# Designing a nanobody against DsbD

A tryptophan in a loop marks this site on the target, the thiol:disulfide interchange protein DsbD from Gammaproteobacteria. The binder is a 124-residue nanobody. All structures and outcomes here are computed, and none has been confirmed by experiment.

Target sequence: MGQTQAHLNFTQIKNVDELNSALAEAKGKAVMLDLYADWCVACKEFEKYTFSDPQVQSALKETVLLQANVTANNAQDKALLKQLNVLGLPTILFFNQQGQEQPEQRVTGFMDAAAFSAHLRNRQP

Starting binder: QVQLVESGGGLVQAGGSLRLSCAASGRISSNDAMGWFRRAPGKEREFVATIRWGDGIAFYTDSVKGRFTISRDHAKNTVSLQMNSLRPEDTAVYYCAAILQYTLRGQYIFEMYWGQGTRVTVSA

Here is the predicted structure of the unmutated complex.
Amino acid sequence: MGQTQAHLNFTQIKNVDELNSALAEAKGKAVMLDLYADWCVACKEFEKYTFSDPQVQSALKETVLLQANVTANNAQDKALLKQLNVLGLPTILFFNQQGQEQPEQRVTGFMDAAAFSAHLRNRQP
Amino acid sequence: QVQLVESGGGLVQAGGSLRLSCAASGRISSNDAMGWFRRAPGKEREFVATIRWGDGIAFYTDSVKGRFTISRDHAKNTVSLQMNSLRPEDTAVYYCAAILQYTLRGQYIFEMYWGQGTRVTVSA
């Protein structure tokens, strides 16, 4: 019986209301929101090289994982990005166990698995 | 501002090949990307392939891996999509896209530009 699950399971959110609902349901756990698009090469590199790493996955085991897929770049996507003050991709937001965003902990641009694991270790619970 | 003009669409039998080309007017910088999307009748536009302009690192949607190849030509300011082993489900209008990322007044920004599309029809 091999155990080889290399995938993180992200819950999709489409707007700030859905984000706020997910944060309310996640009270007591840290939350990570991944701003992602299919056309974003660095986002794909994050998935291929960073999110696939066992140490990263272990560090995220108790974290609620959310993703906003903005591939369409339509009005809804643009409004979400504006409301979150996200201007480029990839961008990853972190929320503490009380659902409060820690803006100083945002990740912008590609970060390899070693650096990202260290970043996750330094989060404030 | 970037304007994009696609070419190379047409009618082809299943198993055949087509090469799409997209000429960009305007500067494409090394951190920018170009790509291809498609819209089948009655469906939403979906991602096909992307390529980072500077280093040529490319990604594809799963259904086209091994059959489609995206490439770029800095001298001609073009991106191309070589489509081999075409199937009827590849029938769609194909759109070129440019994804520019830059800093403006200290803020990191991206903008997307789209071509008008070129029709590809793959007959059984």
């Amino acid at each position: 019986m091999g155990q080889t699950q290399a995938h993180l399971n992200f819950t999709q959110i489409k707007n700030v209301d859905e984000l706020n609902s997910a944060l309310a349901e996640a009270k007591g756990k840290a939350v990570m929101l991944d701003l992602y698009a299919d056309w974003c090469v660095a986002c794909k590199e994050f998935e291929k090289y960073t999110f696939s790493d066992p140490q990263v996955q272990s560090a995220l085991k108790e974290t609620v994982l959310l993703q906003a897929n903005v591939t369409a770049n339509n009005a809804q996507d643009k409004a979400l990005l504006k409301q979150l003050n996200v201007l480029g991709l990839p961008t990853i937001l972190f929320f503490n166990q009380q659902g409060q965003e820690q803006p100083e902990q945002r990740v912008t641009g590609f970060m390899d698995a070693a650096a990202f694991s260290a970043h996750l270790r330094n989060r404030q619970p | 501002q970037v304007q994009l003009v696609e070419s190379g669409g047409g009618l082809v039998q299943a198993g055949g090949s087509l090469r799409l080309s997209c000429a960009a007017s305007g500067r494409i910088s090394s951190n920018d990307a170009m790509g291809w999307f498609r819209r089948a009748p009655g469906k939403e536009r979906e991602f096909v392939a992307t390529i980072r302009w500077g280093d040529g690192i490319a990604f594809y949607t799963d259904s086209v891996k091994g059959r489609f190849t995206i490439s770029r030509d800095h001298a001609k300011n073009t991106v191309s999509l070589q489509m081999n082993s075409l199937r009827p489900e590849d029938t769609a209008v194909y759109y070129c896209a440019a994804i520019l990322q830059y800093t403006l007044r200290g803020q990191y920004i991206f903008e997307m530009y789209w071509g008008q599309g070129t029709r590809v029809t793959v007959s059984a």

Numbering runs sequentially along each chain, without an antibody scheme. The tryptophan, target W39, initially touches binder F37 and F47 in the framework, T50 in CDR2, and I99, F110 and M112 in CDR3. Each candidate modifies the baseline, the best design so far.

## 1. R52L and F110I

Binder R52 in CDR2 touches target V41 and forms a salt bridge with E45. Binder F110 contacts target W39, L81 and the L87–L89 loop, with a backbone hydrogen bond to L87. This candidate is predicted to bind more weakly than the baseline and is dropped.

L52 loses the salt bridge, while I110 keeps target W39 but trades its other partners for N73. Either substitution could be responsible.

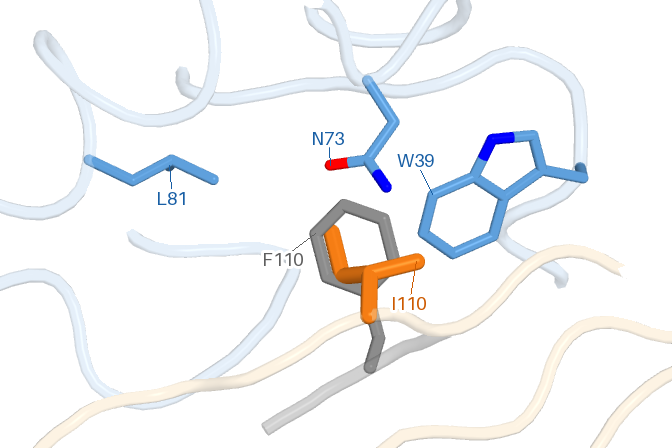
F110I near target W39, N73 and L81, with the old binder overlaid on the new pose (old side chain gray, new orange, target blue). Each close-up shows one of several predicted models, with close polar atoms joined by dashes; the text counts only contacts that most of the models share.

## 2. Q107W and I109M

In CDR3, binder Q107 grazes target L87 and I109 rests against it. Carrying both substitutions, the binder is expected to attach about as firmly, so the baseline stays.

Both new side chains contact target L87, apparently without net benefit.

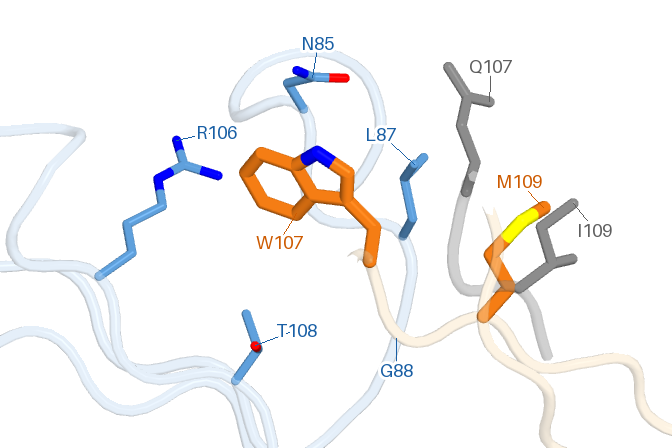
Q107W and I109M near target N85, L87 and G88, with the old binder overlaid on the new pose.

## 3. R52E and I99V

Binder R52 meets target V41 and E45, and binder I99 lies against target W39. These substitutions make a far poorer predicted binder and are discarded.

The V41 and W39 packing persists, but the salt bridge disappears, as does binder T50's hydrogen bond to the W39 backbone. Charge reversal near target E45 is a plausible cause, though the smaller valine may contribute.

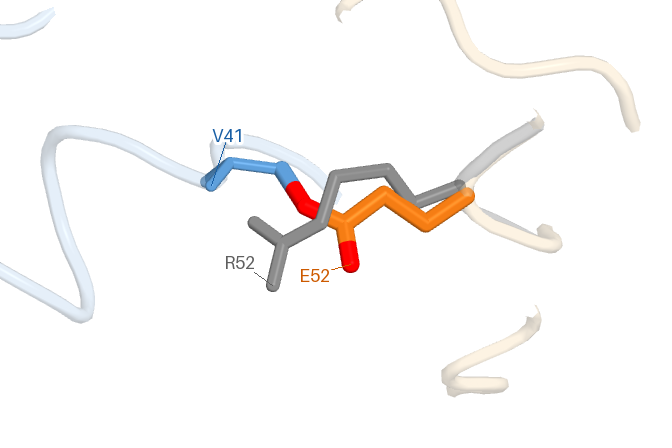
R52E beside target V41, with the old binder overlaid on the new pose.

## 4. I99M

Binder I99 touches only target W39. In the model, I99M favors complex formation, and it enters the baseline.

M99 also touches W39, while binder F110 loses target L81. The contacts do not explain the gain, although a flexible, unbranched side chain may fit the indole ring better.

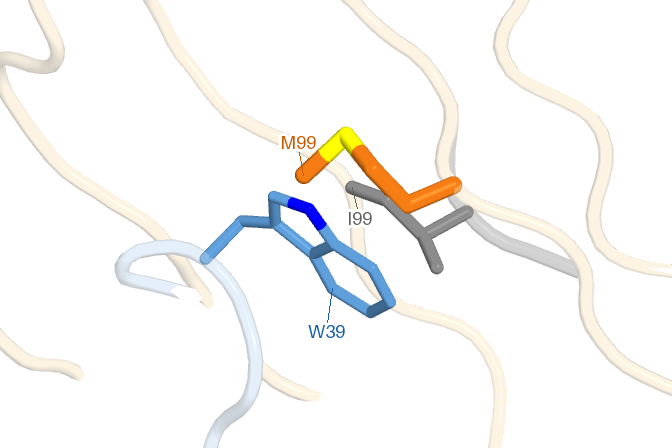
I99M beside target W39.

## 5. R52N

Binder R52, which contacts target V41 and pairs with E45, now changes alone. Predicted affinity is much lower, and arginine stays.

N52 keeps only V41. The pose shifts, and binder T50 loses its hydrogen bond. A short, neutral amide cannot replace the salt bridge, whose loss in every variant at position 52 suggests that it matters.

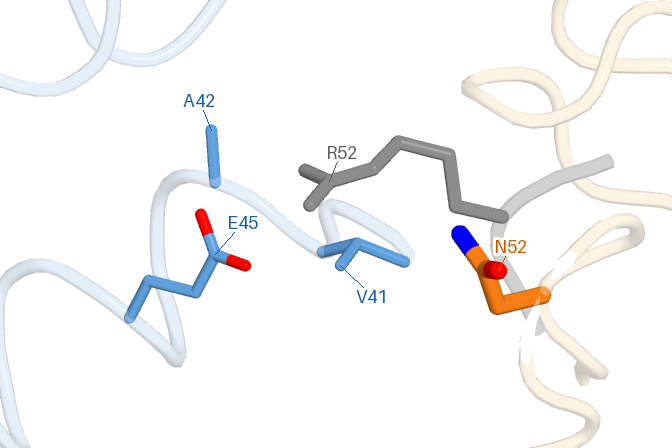
R52N near target V41, A42 and E45.

## 6. F59L and Y108F

Binder F59 in CDR2 covers the target's helical V41, K44 and E45, while binder Y108 in CDR3 meets target L87 and G88. Computed affinity falls below the baseline's, so neither substitution is kept.

L59 exchanges target E45 for W39, F108 moves to target T108, and binder T50's hydrogen bond is lost. The missing ring at 59 or hydroxyl at 108 could each play a part.

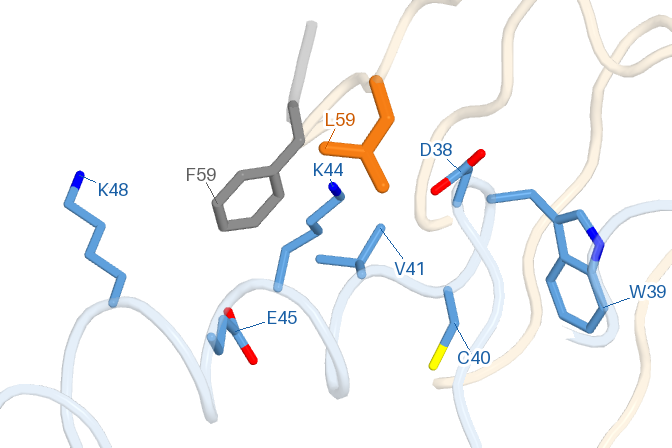
F59L near target W39, V41, K44 and E45.

## 7. Q107R

Binder Q107 only brushes target L87. This candidate is predicted to bind about as strongly as the baseline, which is retained.

R107 finds no lasting partner, which may explain the indifference, and binder M112 loses target N73.

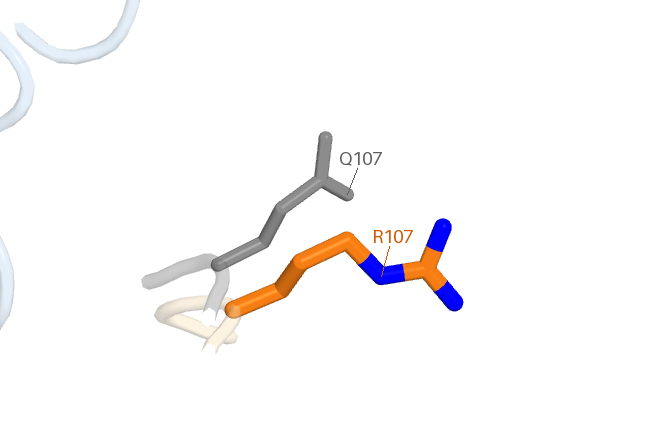
Q107R, with no target residue close enough to draw.

## 8. I57R and F110I

Binder I57 in CDR2 touches target V41, and in this baseline binder F110 touches target W39 and N73. With both substitutions, the binder is expected to attach more firmly, and both are carried forward.

R57 keeps V41 and adds a salt bridge to target E45 and a hydrogen bond to Y49. I110 keeps its partners and adds a backbone hydrogen bond to N73. Arginine's reach and charge offer an appealing explanation, but the pair does not reveal which substitution deserves credit.

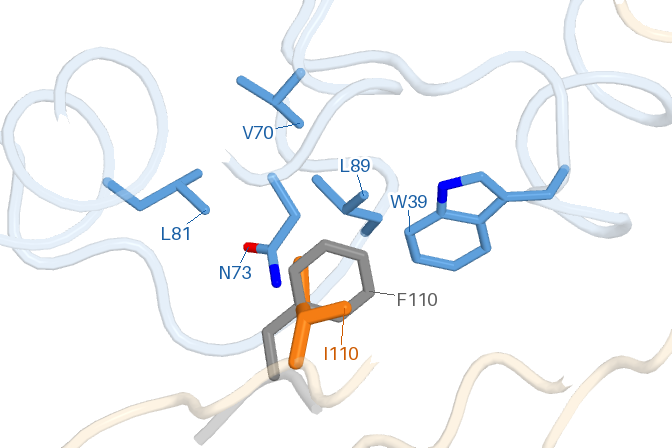
F110I near target W39, N73 and L81.

## 9. T50L

Binder T50 sits against target W39 and hydrogen-bonds to its backbone. T50L makes a far poorer binder in the prediction and is rejected.

No reliable arrangement of the complex emerges, so new contacts cannot be read. Leucine lacks the hydroxyl and may also be too bulky.

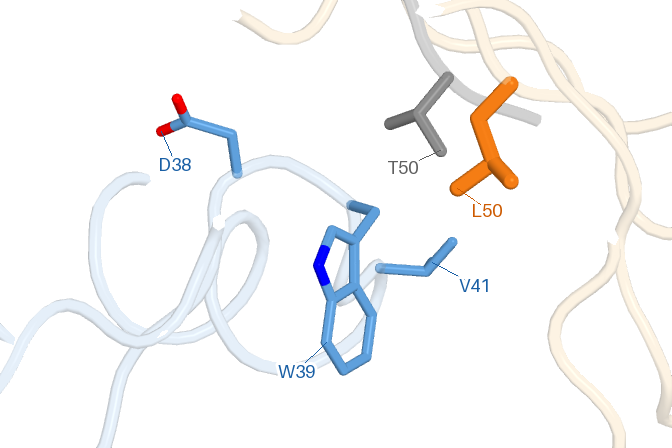
T50L near target D38, W39 and V41.

## 10. F59Q

Binder F59 now spans target V41, K44, E45 and K48. F59Q is computed to strongly disfavor complex formation, so phenylalanine remains.

Q59 retains only V41 and K44, and a shifted pose brings binder D55 near the similarly charged target E45. A polar amide probably cannot cover the helix as the broad ring does.

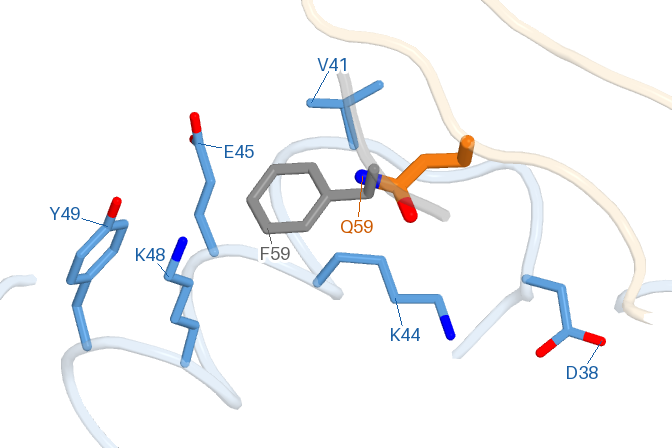
F59Q near target V41, K44, E45 and K48.

## 11. R57Y

Binder R57 engages target V41, E45 and Y49. The variant's predicted affinity is lower, and the baseline holds.

The pose shifts, with Y57 touching target E45 and hydrogen-bonding to K48. That apparently does not repay the lost salt bridge and Y49 hydrogen bond.

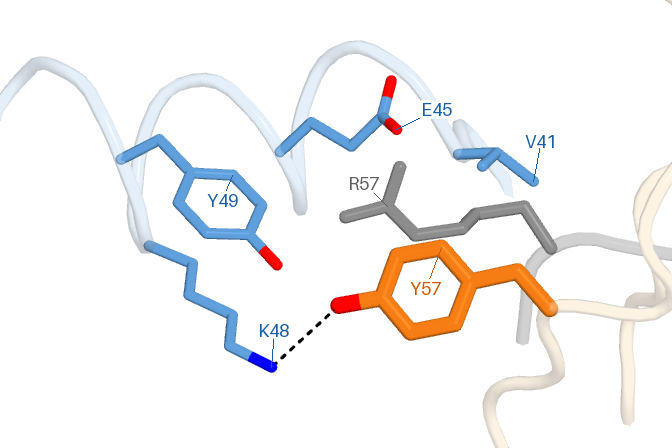
R57Y near target V41, E45, K48 and Y49.

## 12. I110H

Binder I110 contacts target W39 and N73, with a backbone hydrogen bond to the latter. Modelled affinity after I110H stands below the baseline's, so isoleucine is kept.

H110 holds W39 but loses N73 entirely. The polar ring may seat this part of CDR3 less well.

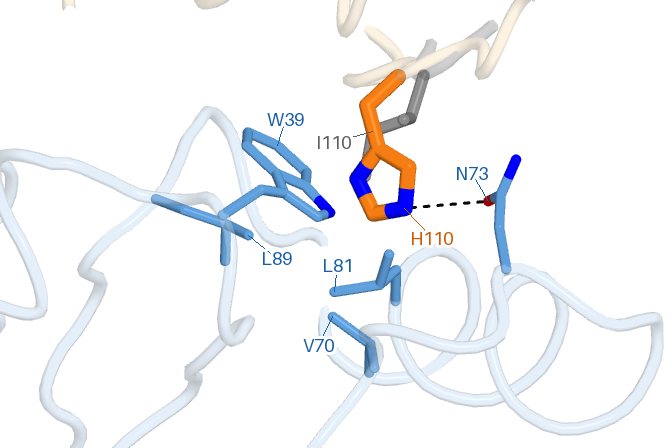
I110H near target W39, V70 and N73.

## 13. M112I

Binder M112 rests on target N73. This candidate is predicted to bind about as strongly as the baseline and is not adopted.

I112 keeps N73 and adds target W39, suggesting that either hydrophobic side chain serves.

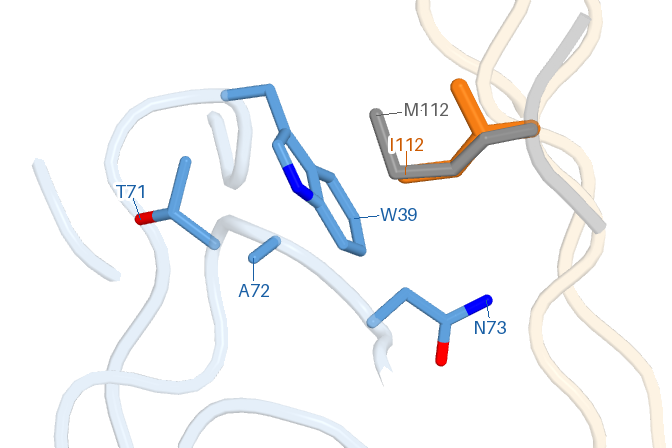
M112I near target W39, T71, A72 and N73.

## 14. Q107R

In the present baseline, binder Q107 lightly touches target K82. Carrying Q107R, the binder is expected to attach more firmly, and this becomes the baseline.

R107 lies against K82, and binder Q101 gains contact with target W39. Neighboring positive charges should repel, so the reason is unclear, though added packing may compensate. The same substitution is neutral in candidate 7, so its effect appears to depend on the intervening changes.

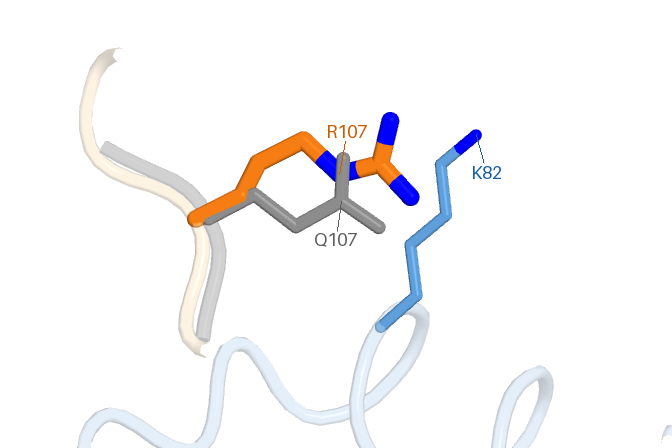
Q107R beside target K82.

## 15. T50S

Binder T50 offers target W39 both packing and a hydrogen bond. T50S yields a much poorer predicted binder and is set aside.

S50 preserves both interactions, while binder F59 loses target K48. This hardly explains so large a drop. Threonine's methyl group may fill space or orient the hydroxyl.

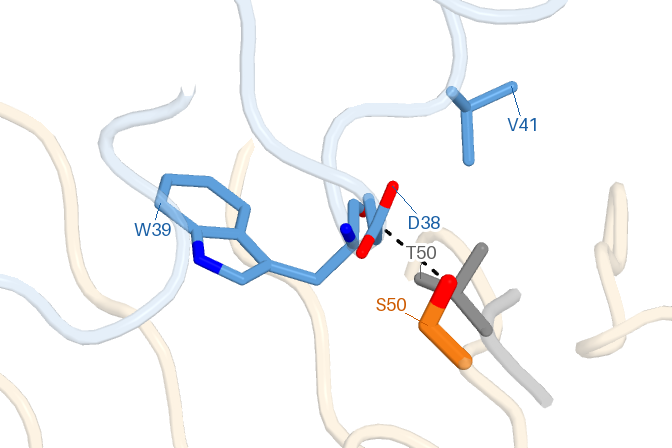
T50S near target D38, W39 and V41.

## 16. F59L

Binder F59 lies across target V41, K44, E45 and K48. Alone, F59L is predicted to strongly disfavor complex formation, leaving the baseline unchanged.

L59 gains target W39 but loses E45 and K48. Binder T50's hydrogen bond and R52's salt bridge also vanish, suggesting that the ring helps position its neighbors.

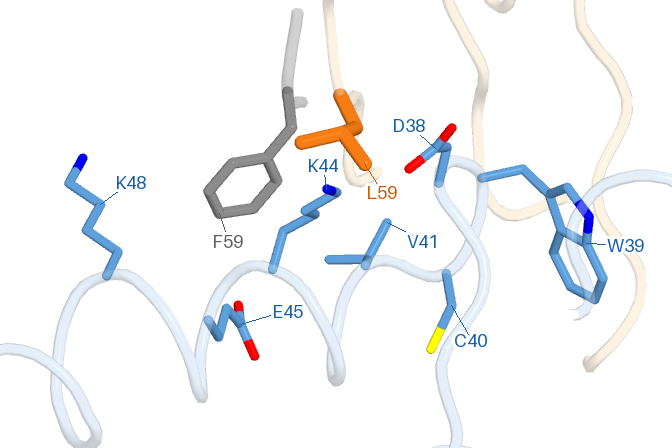
F59L near target W39, V41, K44, E45 and K48.

## What the target wants

The best design carries I57R, I99M, Q107R and F110I. It is predicted to bind far better than the starting nanobody, with a confidently modelled interface.

Final binder: QVQLVESGGGLVQAGGSLRLSCAASGRISSNDAMGWFRRAPGKEREFVATIRWGDGRAFYTDSVKGRFTISRDHAKNTVSLQMNSLRPEDTAVYYCAAMLQYTLRGRYIIEMYWGQGTRVTVSA

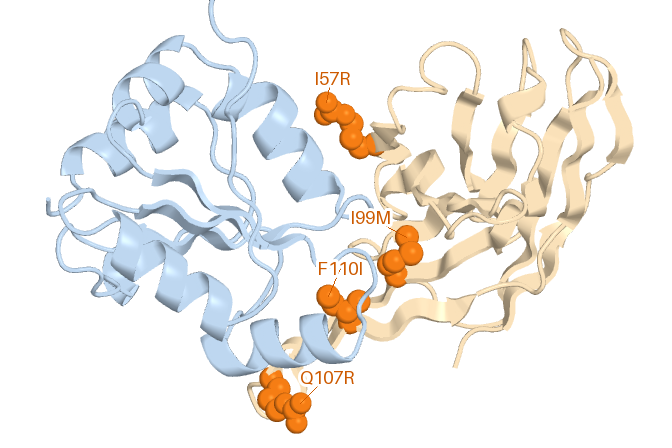
The final complex, with the target pale blue, the binder pale orange and the substituted side chains as orange spheres.

The predictions favor a largely hydrophobic surround for target W39, built from binder F37, F47, M99 and I110, although the two framework rings are untested. At binder position 50 they favor threonine, whose hydroxyl and shape both seem to matter.

Along the target's helical stretch from V41 to Y49, they favor phenylalanine at binder position 59 and arginines at 52 and 57, both paired with target E45. Binder position 112 accepts methionine or isoleucine, and arginine at 107 helps only in the later background.

They argue against leucine or serine at binder position 50, giving up the positive charge at 52 or 57, leucine or glutamine at 59, and histidine at 110.